# Minibinder substitutions against a DNA starvation/stationary phase protection protein

The target is the DNA starvation/stationary phase protection protein from Alphaproteobacteria.

Target sequence: MTKATVESLKVGFSNTYALYLKTQNYHWNVKGPDFAQLHVFLEGQYQELAETVDDLAERIVTLGGKAPGSFREFQSLMTTNEAPEGSLSALEMIEDLLLSYATTISSLRDVLPHCSENTDAGTEDLISSVIGALEKKAWMLRAHLKQ

Starting binder sequence: DEEMIERRIRMFIKTVGDLIADSEQLEKDVKAFKGSKGKSDEEYEAARKAAVRSALLVKRDLDTIAVILQLLADVLQ

Modelled complex:
Amino acid sequence: MTKATVESLKVGFSNTYALYLKTQNYHWNVKGPDFAQLHVFLEGQYQELAETVDDLAERIVTLGGKAPGSFREFQSLMTTNEAPEGSLSALEMIEDLLLSYATTISSLRDVLPHCSENTDAGTEDLISSVIGALEKKAWMLRAHLKQ
Amino acid sequence: DEEMIERRIRMFIKTVGDLIADSEQLEKDVKAFKGSKGKSDEEYEAARKAAVRSALLVKRDLDTIAVILQLLADVLQ
Repeated sequence: MTKATVESLKVGFSNTYALYLKTQNYHWNVKGPDFAQLHVFLEGQYQELAETVDDLAERIVTLGGKAPGSFREFQSLMTTNEAPEGSLSALEMIEDLLLSYATTISSLRDVLPHCSENTDAGTEDLISSVIGALEKKAWMLRAHLKQ
Repeated sequence: DEEMIERRIRMFIKTVGDLIADSEQLEKDVKAFKGSKGKSDEEYEAARKAAVRSALLVKRDLDTIAVILQLLADVLQ
């Protein structure tokens, strides 16, 4: 039975969707001297996240679940914080994204024990690939902060 | 940058507060789940889901703290 796999995957998927929206939000709203670079950079990131969201949703359906598809569902499943309503500086946006990446990655990692218990190689392979890609995106965001 | 350090310290302190509050809620939800055994299937499942969600939010707070502390360590070097 794959119920625990589907339940944990819905949390990770919902966090990934929230991350996609937050990245798109900051792509629209970023201001300042780095606007041109950040506008394009964040666009590339949310475009890749859209593909990830699709892959995760379709895996839920493949496992016999129903992919969450409403804001009501995302709000009840996600554990990452949404973008604040006020204005953020570019650096604050990057830091906020990094918090969301950590939560999203952690929630996707939570799926892996269920894959092992059920010998679900397909979900395990997808999740491992998604985590690596998210870690790379987080590293690229972190590179925008002072070292 | 002194402003960046101060912001990250404020974020850390706020998140510690969240962790404490969420941990208290987790204790409450676990108690409710333990007390739901022998009740209706609906009450048991709702209590289970609430306790699971509360644990995930505490985990989220720990993840957040770890990131903020790394950001602080990076800027202090």

All structures and binding outcomes here are computational predictions, and none has been measured.

## R to K at position 48 and L to M at position 57

The first candidate combines R to K at position 48 with L to M at position 57, both in the binder's second helix, and is expected to leave affinity about the same. Neither side chain at 48 holds a steady contact, while M57 lies against the target's loop residue T79 as leucine does. Elsewhere, binder R7 gains a salt bridge to target E92 and binder L71 meets target E95, without apparent benefit. The starting design remains the running best.

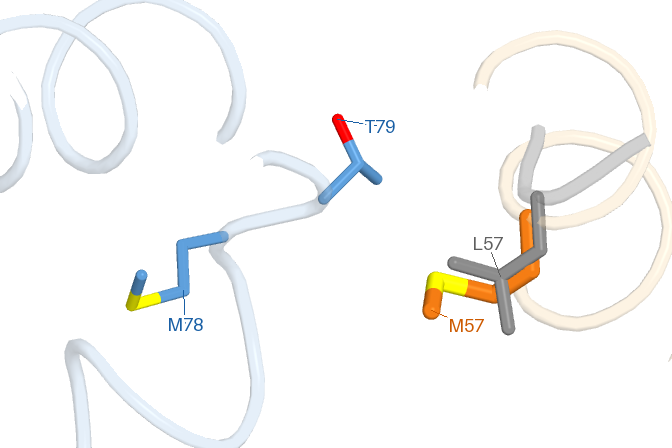
L to M at position 57 beside target M78 and T79, with the old side chain gray, the new one orange and target residues blue. Throughout, dashed lines are the polar contacts of just the one model drawn; some don't hold up in repeat predictions, and the text doesn't count them.

## T to H at position 64

Changing T to H at position 64, in the second helix, is expected to enhance affinity. Threonine rests against target L99. Histidine keeps that contact and adds a hydrogen bond to target T103, while binder I68 also settles onto L99. The imidazole probably suits this spot because it offers a flat face to the leucine and a polar edge to the neighboring hydroxyl. This candidate becomes the running best.

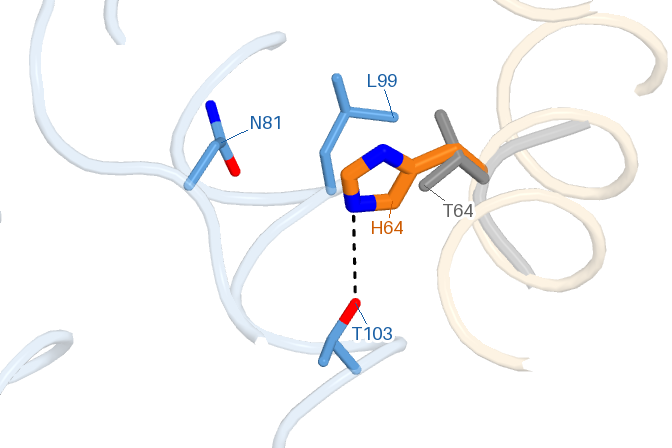
T to H at position 64, with target N81, L99 and T103.

## D to E at position 41

Predicted affinity is essentially unchanged by D to E at position 41. Neither side chain makes a lasting contact with the target from this part of the second helix, and the charge is conserved. The running best keeps D41.

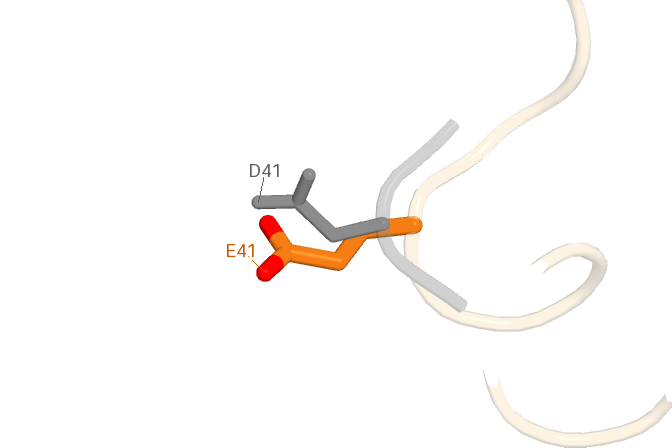
D to E at position 41, with no target residue near enough to draw.

## K to Y at position 59

The substitution of K to Y at position 59 is expected to reduce affinity. From the second helix, lysine forms a hydrogen bond with target S106 and a salt bridge with target D110. Tyrosine merely leans on S106. Ring packing seems a poor exchange for a positive charge at this polar, acidic patch, and K59 stays.

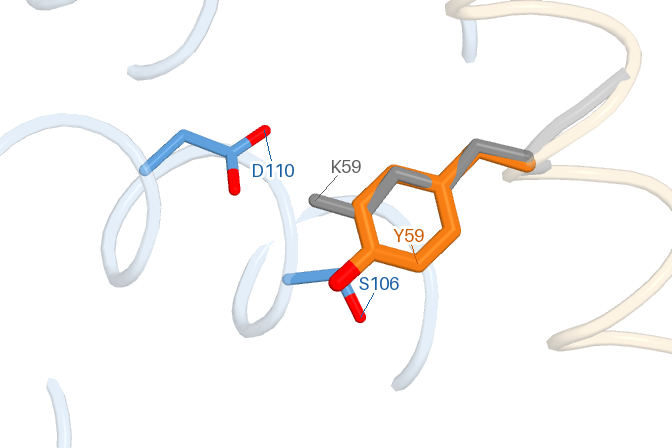
K to Y at position 59, with target S106 and D110.

## L to K at position 56 and L to A at position 71

Together, L to K at position 56 and L to A at position 71 are expected to reduce affinity sharply. In the running best, L56 grazes target V11, T79 and D110, and L71 sits against target E95. The candidate cannot be placed reliably on the target, so its contacts are unknown. Lysine may be uncomfortable beside V11, or alanine may remove useful packing, but the effects cannot be separated. Both substitutions are dropped.

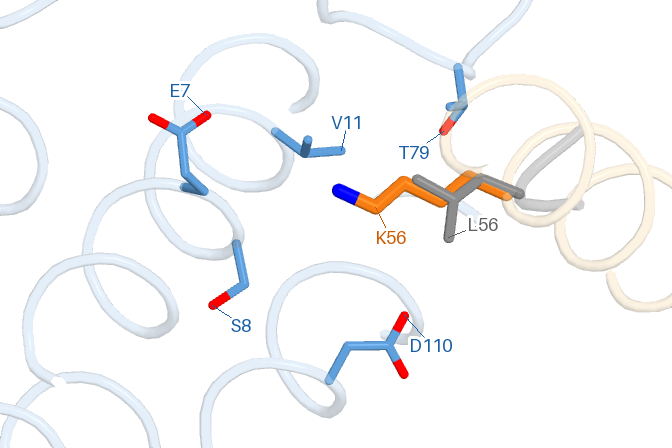
L to K at position 56, laid onto the earlier design's pose, with target E7, S8, V11, T79 and D110.

## M to R at position 4

With M to R at position 4, in the first helix, no real change in affinity is expected. Methionine only brushes target L91, whereas arginine donates a hydrogen bond to the backbone of target L145. That bond brings no evident gain in this design, and the running best retains M4.

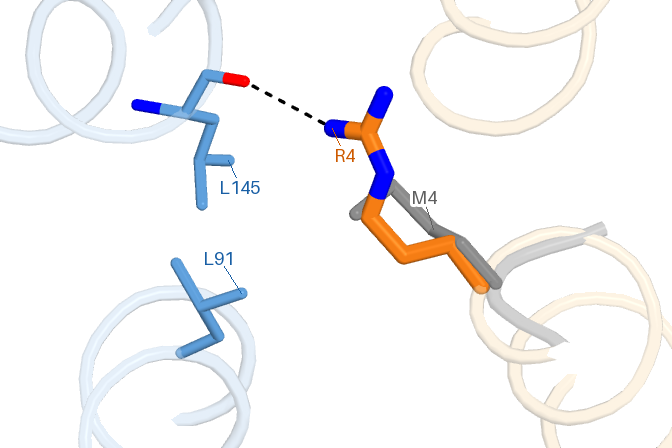
M to R at position 4, with target L91 and L145.

## V to W at position 52

An enhancement in affinity is expected from V to W at position 52. Valine has no stable contact here, but tryptophan extends from the second helix to lie across target E7, S8 and V11. The likely explanation is reach: the broad indole covers a stretch of target helix that the short valine leaves unused. W52 joins H64 in the running best.

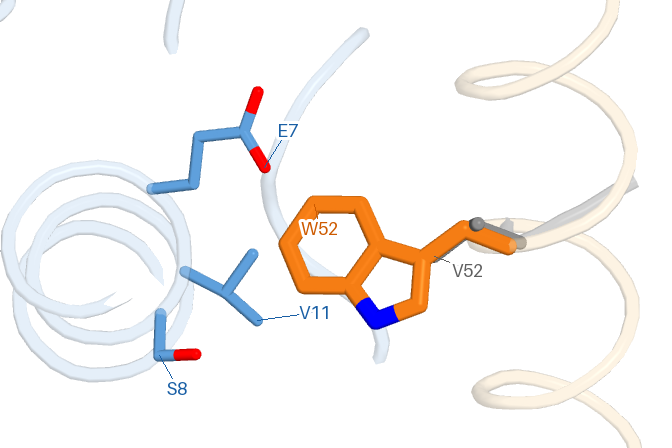
V to W at position 52, with target E7, S8 and V11.

## R to Y at position 8

Affinity is expected to hold roughly steady with R to Y at position 8, in the first helix. Arginine makes a salt bridge with target E95, and tyrosine replaces it with a hydrogen bond and packing against the same glutamate. The two arrangements appear to be worth about the same, so the running best is unchanged.

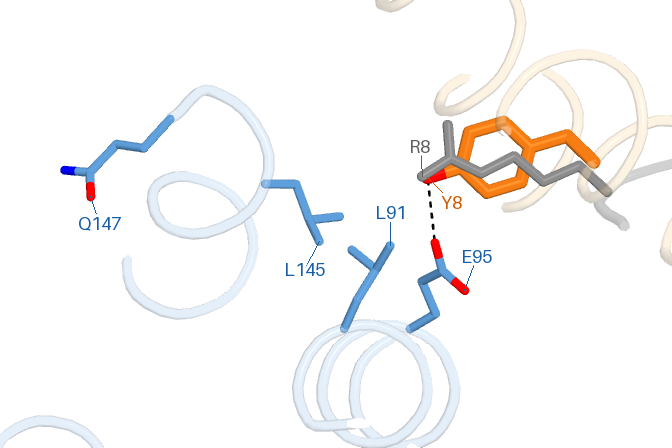
R to Y at position 8, with target L91, E95, L145 and Q147.

## E to K at position 6 and R to Y at position 8

Pairing E to K at position 6 with R to Y at position 8 is expected to enhance affinity. Y8 again packs against target E95 and hydrogen bonds to it. Position 6, also in the first helix, has no steady target contact with either side chain, and binder R53 loses a hydrogen bond to the backbone of target Q75.

Since Y8 alone makes little difference, the comparison points to K6, at least in the company of Y8. The contacts do not explain the gain, although a more positive helix might suit the acidic surface around target E92 and E95. Both substitutions enter the running best.

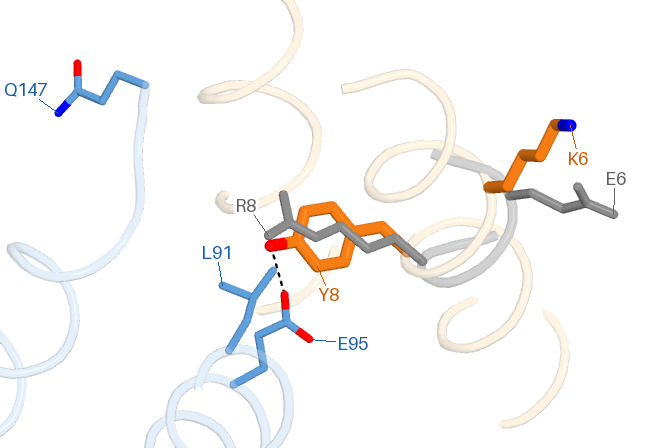
R to Y at position 8 and E to K at position 6, with target L91, E95 and Q147.

## R to E at position 60

A large reduction in affinity is expected for R to E at position 60, in the second helix. Arginine hydrogen bonds to the backbone of target T79 and lies against target T103. Glutamate touches both threonines and bonds to the backbone of target N81 instead, while binder R7 picks up a salt bridge with target E92.

The position therefore stays in contact, but its chemistry is reversed. A carboxylate cannot donate a hydrogen bond to a backbone carbonyl as arginine can, and negative charge may be unwelcome here. R60 is kept.

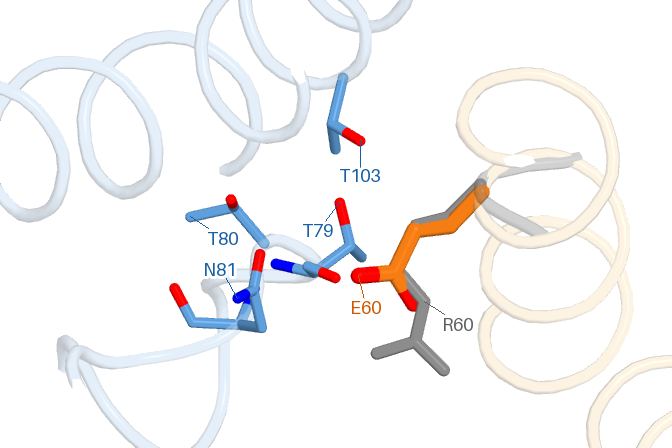
R to E at position 60, with target T79, T80, N81 and T103.

## H to A at position 64

Trimming H to A at position 64 is expected to reduce affinity. Histidine in the running best packs against target L99 and hydrogen bonds to both its backbone and target T103. Alanine makes only glancing contact with L99. Binder R53 regains its bond to the target Q75 backbone and binder R60 packs against target T79, but these apparently cannot compensate. H64 remains.

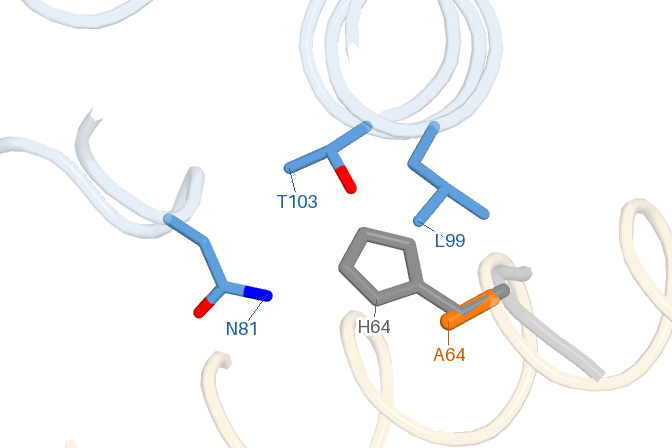
H to A at position 64, with target N81, L99 and T103.

## D to Q at position 74

Exchanging D to Q at position 74 has little effect on expected affinity. Near the end of the second helix, aspartate only skims target R142 and Q147, and glutamine holds no steady contact. Such marginal encounters seem to contribute little, and the running best keeps D74.

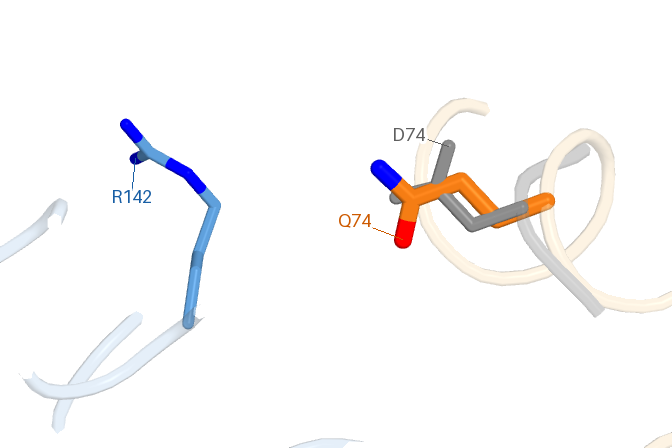
D to Q at position 74, with target R142.

## L to P at position 56

Introducing L to P at position 56 is expected to reduce affinity. Leucine now packs against target V11 and T79, whereas proline reaches only T79. Binder E45 and R48 also lose their salt bridges to target K3 and E7, respectively, though an unfavorable approach of E45 to E7 disappears too. Proline lacks the amide hydrogen a helix needs, so it may distort the second helix as well as giving up hydrophobic contact. L56 stays.

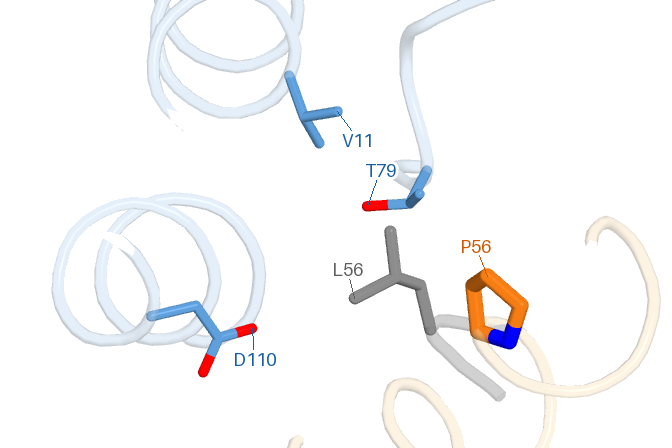
L to P at position 56, with target V11, T79 and D110.

## H to T at position 64

Reverting H to T at position 64 is also expected to reduce affinity. Threonine preserves the packing on target L99 but loses the hydrogen bonds to the L99 backbone and target T103, and binder W52 slips off target S8. Taken with the alanine result, this suggests that the site rewards a polar group with enough reach to make those bonds. The running best retains H64.

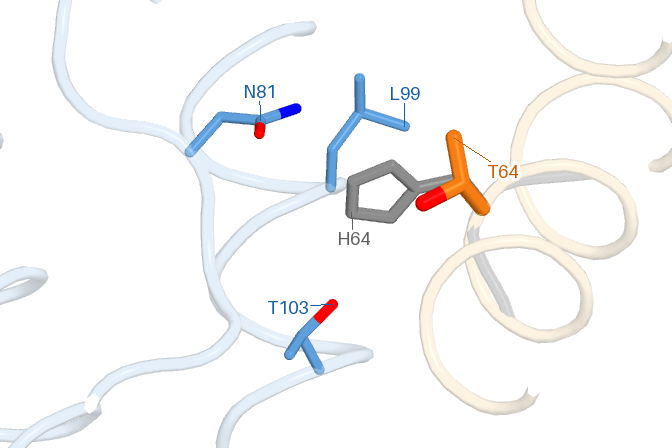
H to T at position 64, with target N81, L99 and T103.

## M to R at position 4, alongside K6, Y8 and W52

On the current running best, M to R at position 4 is expected to enhance affinity. Methionine's packing against target L91 gives way to an arginine hydrogen bond with the target L145 backbone, while binder E45 loses its salt bridge to target K3.

The same hydrogen bond brought no gain earlier, so it cannot be the whole explanation. The binder has since acquired K6, Y8 and W52, and the benefit may depend on that context. R4 is carried into the running best.

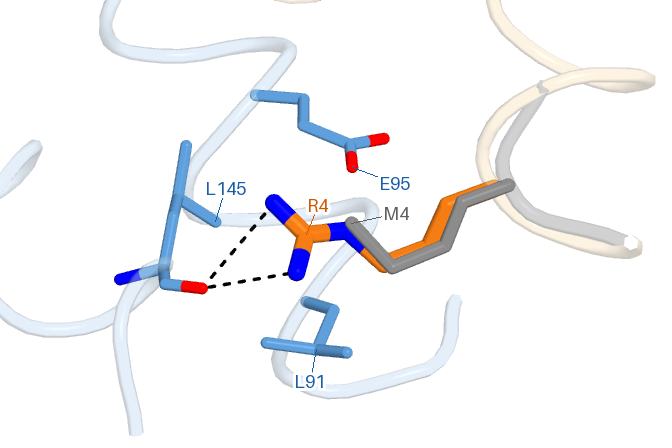
M to R at position 4, with target L91, E95 and L145.

## D to E at position 63

Lengthening D to E at position 63, in the second helix, leaves expected affinity about level. Aspartate hydrogen bonds to target S106. Glutamate keeps that bond, packs against the serine and also bonds to target T103, but binder I68 loses contact with target L99. The gains and the loss may cancel, and D63 is retained.

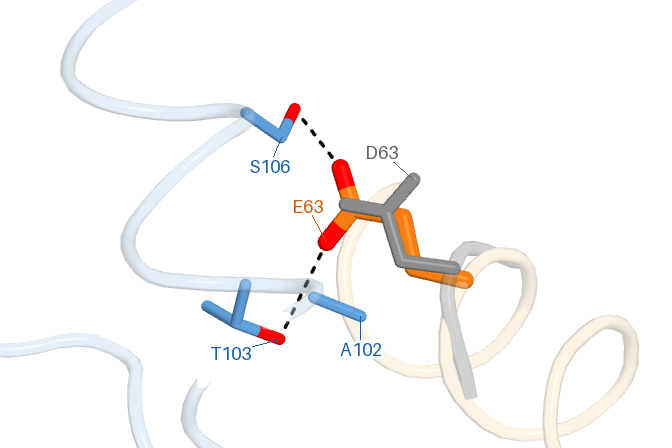
D to E at position 63, with target A102, T103 and S106.

## L to F at position 71

No appreciable shift in affinity is expected from L to F at position 71. Leucine sits at the fringe of target E95, L98 and L145, and the larger phenylalanine packs against them all. Binder I68 again comes off target L99, so the ring may simply move packing along the second helix. The running best keeps L71.

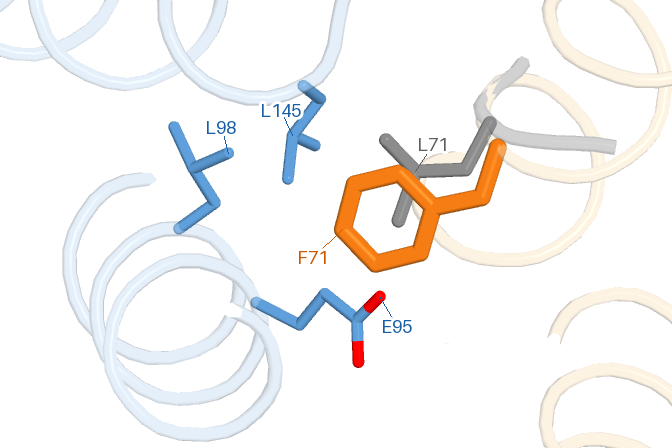
L to F at position 71, with target E95, L98 and L145.

## The resulting design

The overall best carries M to R at position 4, E to K at position 6, R to Y at position 8, V to W at position 52 and T to H at position 64. Its interface is confidently modelled, and its affinity is expected to be greatly enhanced over the starting design.

Final binder sequence: DEERIKRYIRMFIKTVGDLIADSEQLEKDVKAFKGSKGKSDEEYEAARKAAWRSALLVKRDLDHIAVILQLLADVLQ

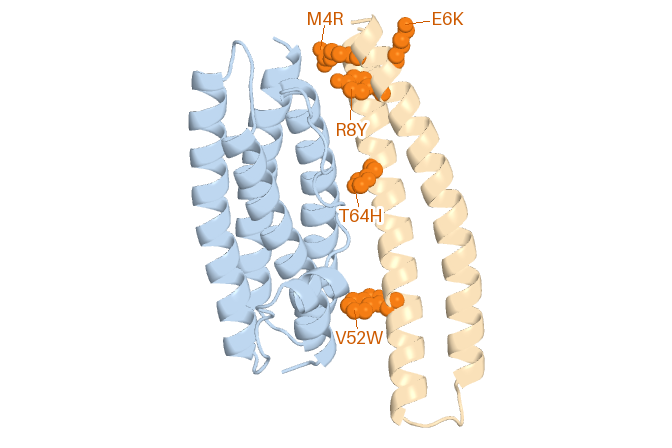
The whole final complex, with the target pale blue, the binder pale orange and side chains that differ from the start as orange spheres.

## What this target wants from a binder

The predictions favor an interface carried mainly by the binder's second helix. They call for a large aromatic at 52 over target E7, S8 and V11, with a helix-friendly hydrophobic residue at 56 against V11 and T79. Lysine suits 59, facing target S106 and D110, and arginine suits 60, at the T79 backbone. At 64, histidine combines packing on target L99 with hydrogen bonding to T103, and binder V67 and I68 also cover L99. Either acid serves at 63, and either leucine or phenylalanine at 71.

On the first helix, binder R7 and Y8 engage target E95, and R4 reaches the target L145 backbone. The predictions favor R4, K6 and Y8 in combination, although neither R4 nor Y8 helps when first tried alone.

They argue against glutamate at 60, tyrosine at 59, short side chains at 64, proline at 56, and K56 paired with A71. The substitutions tried at binder positions 41 and 74, where contact is absent or marginal, offer no predicted gain.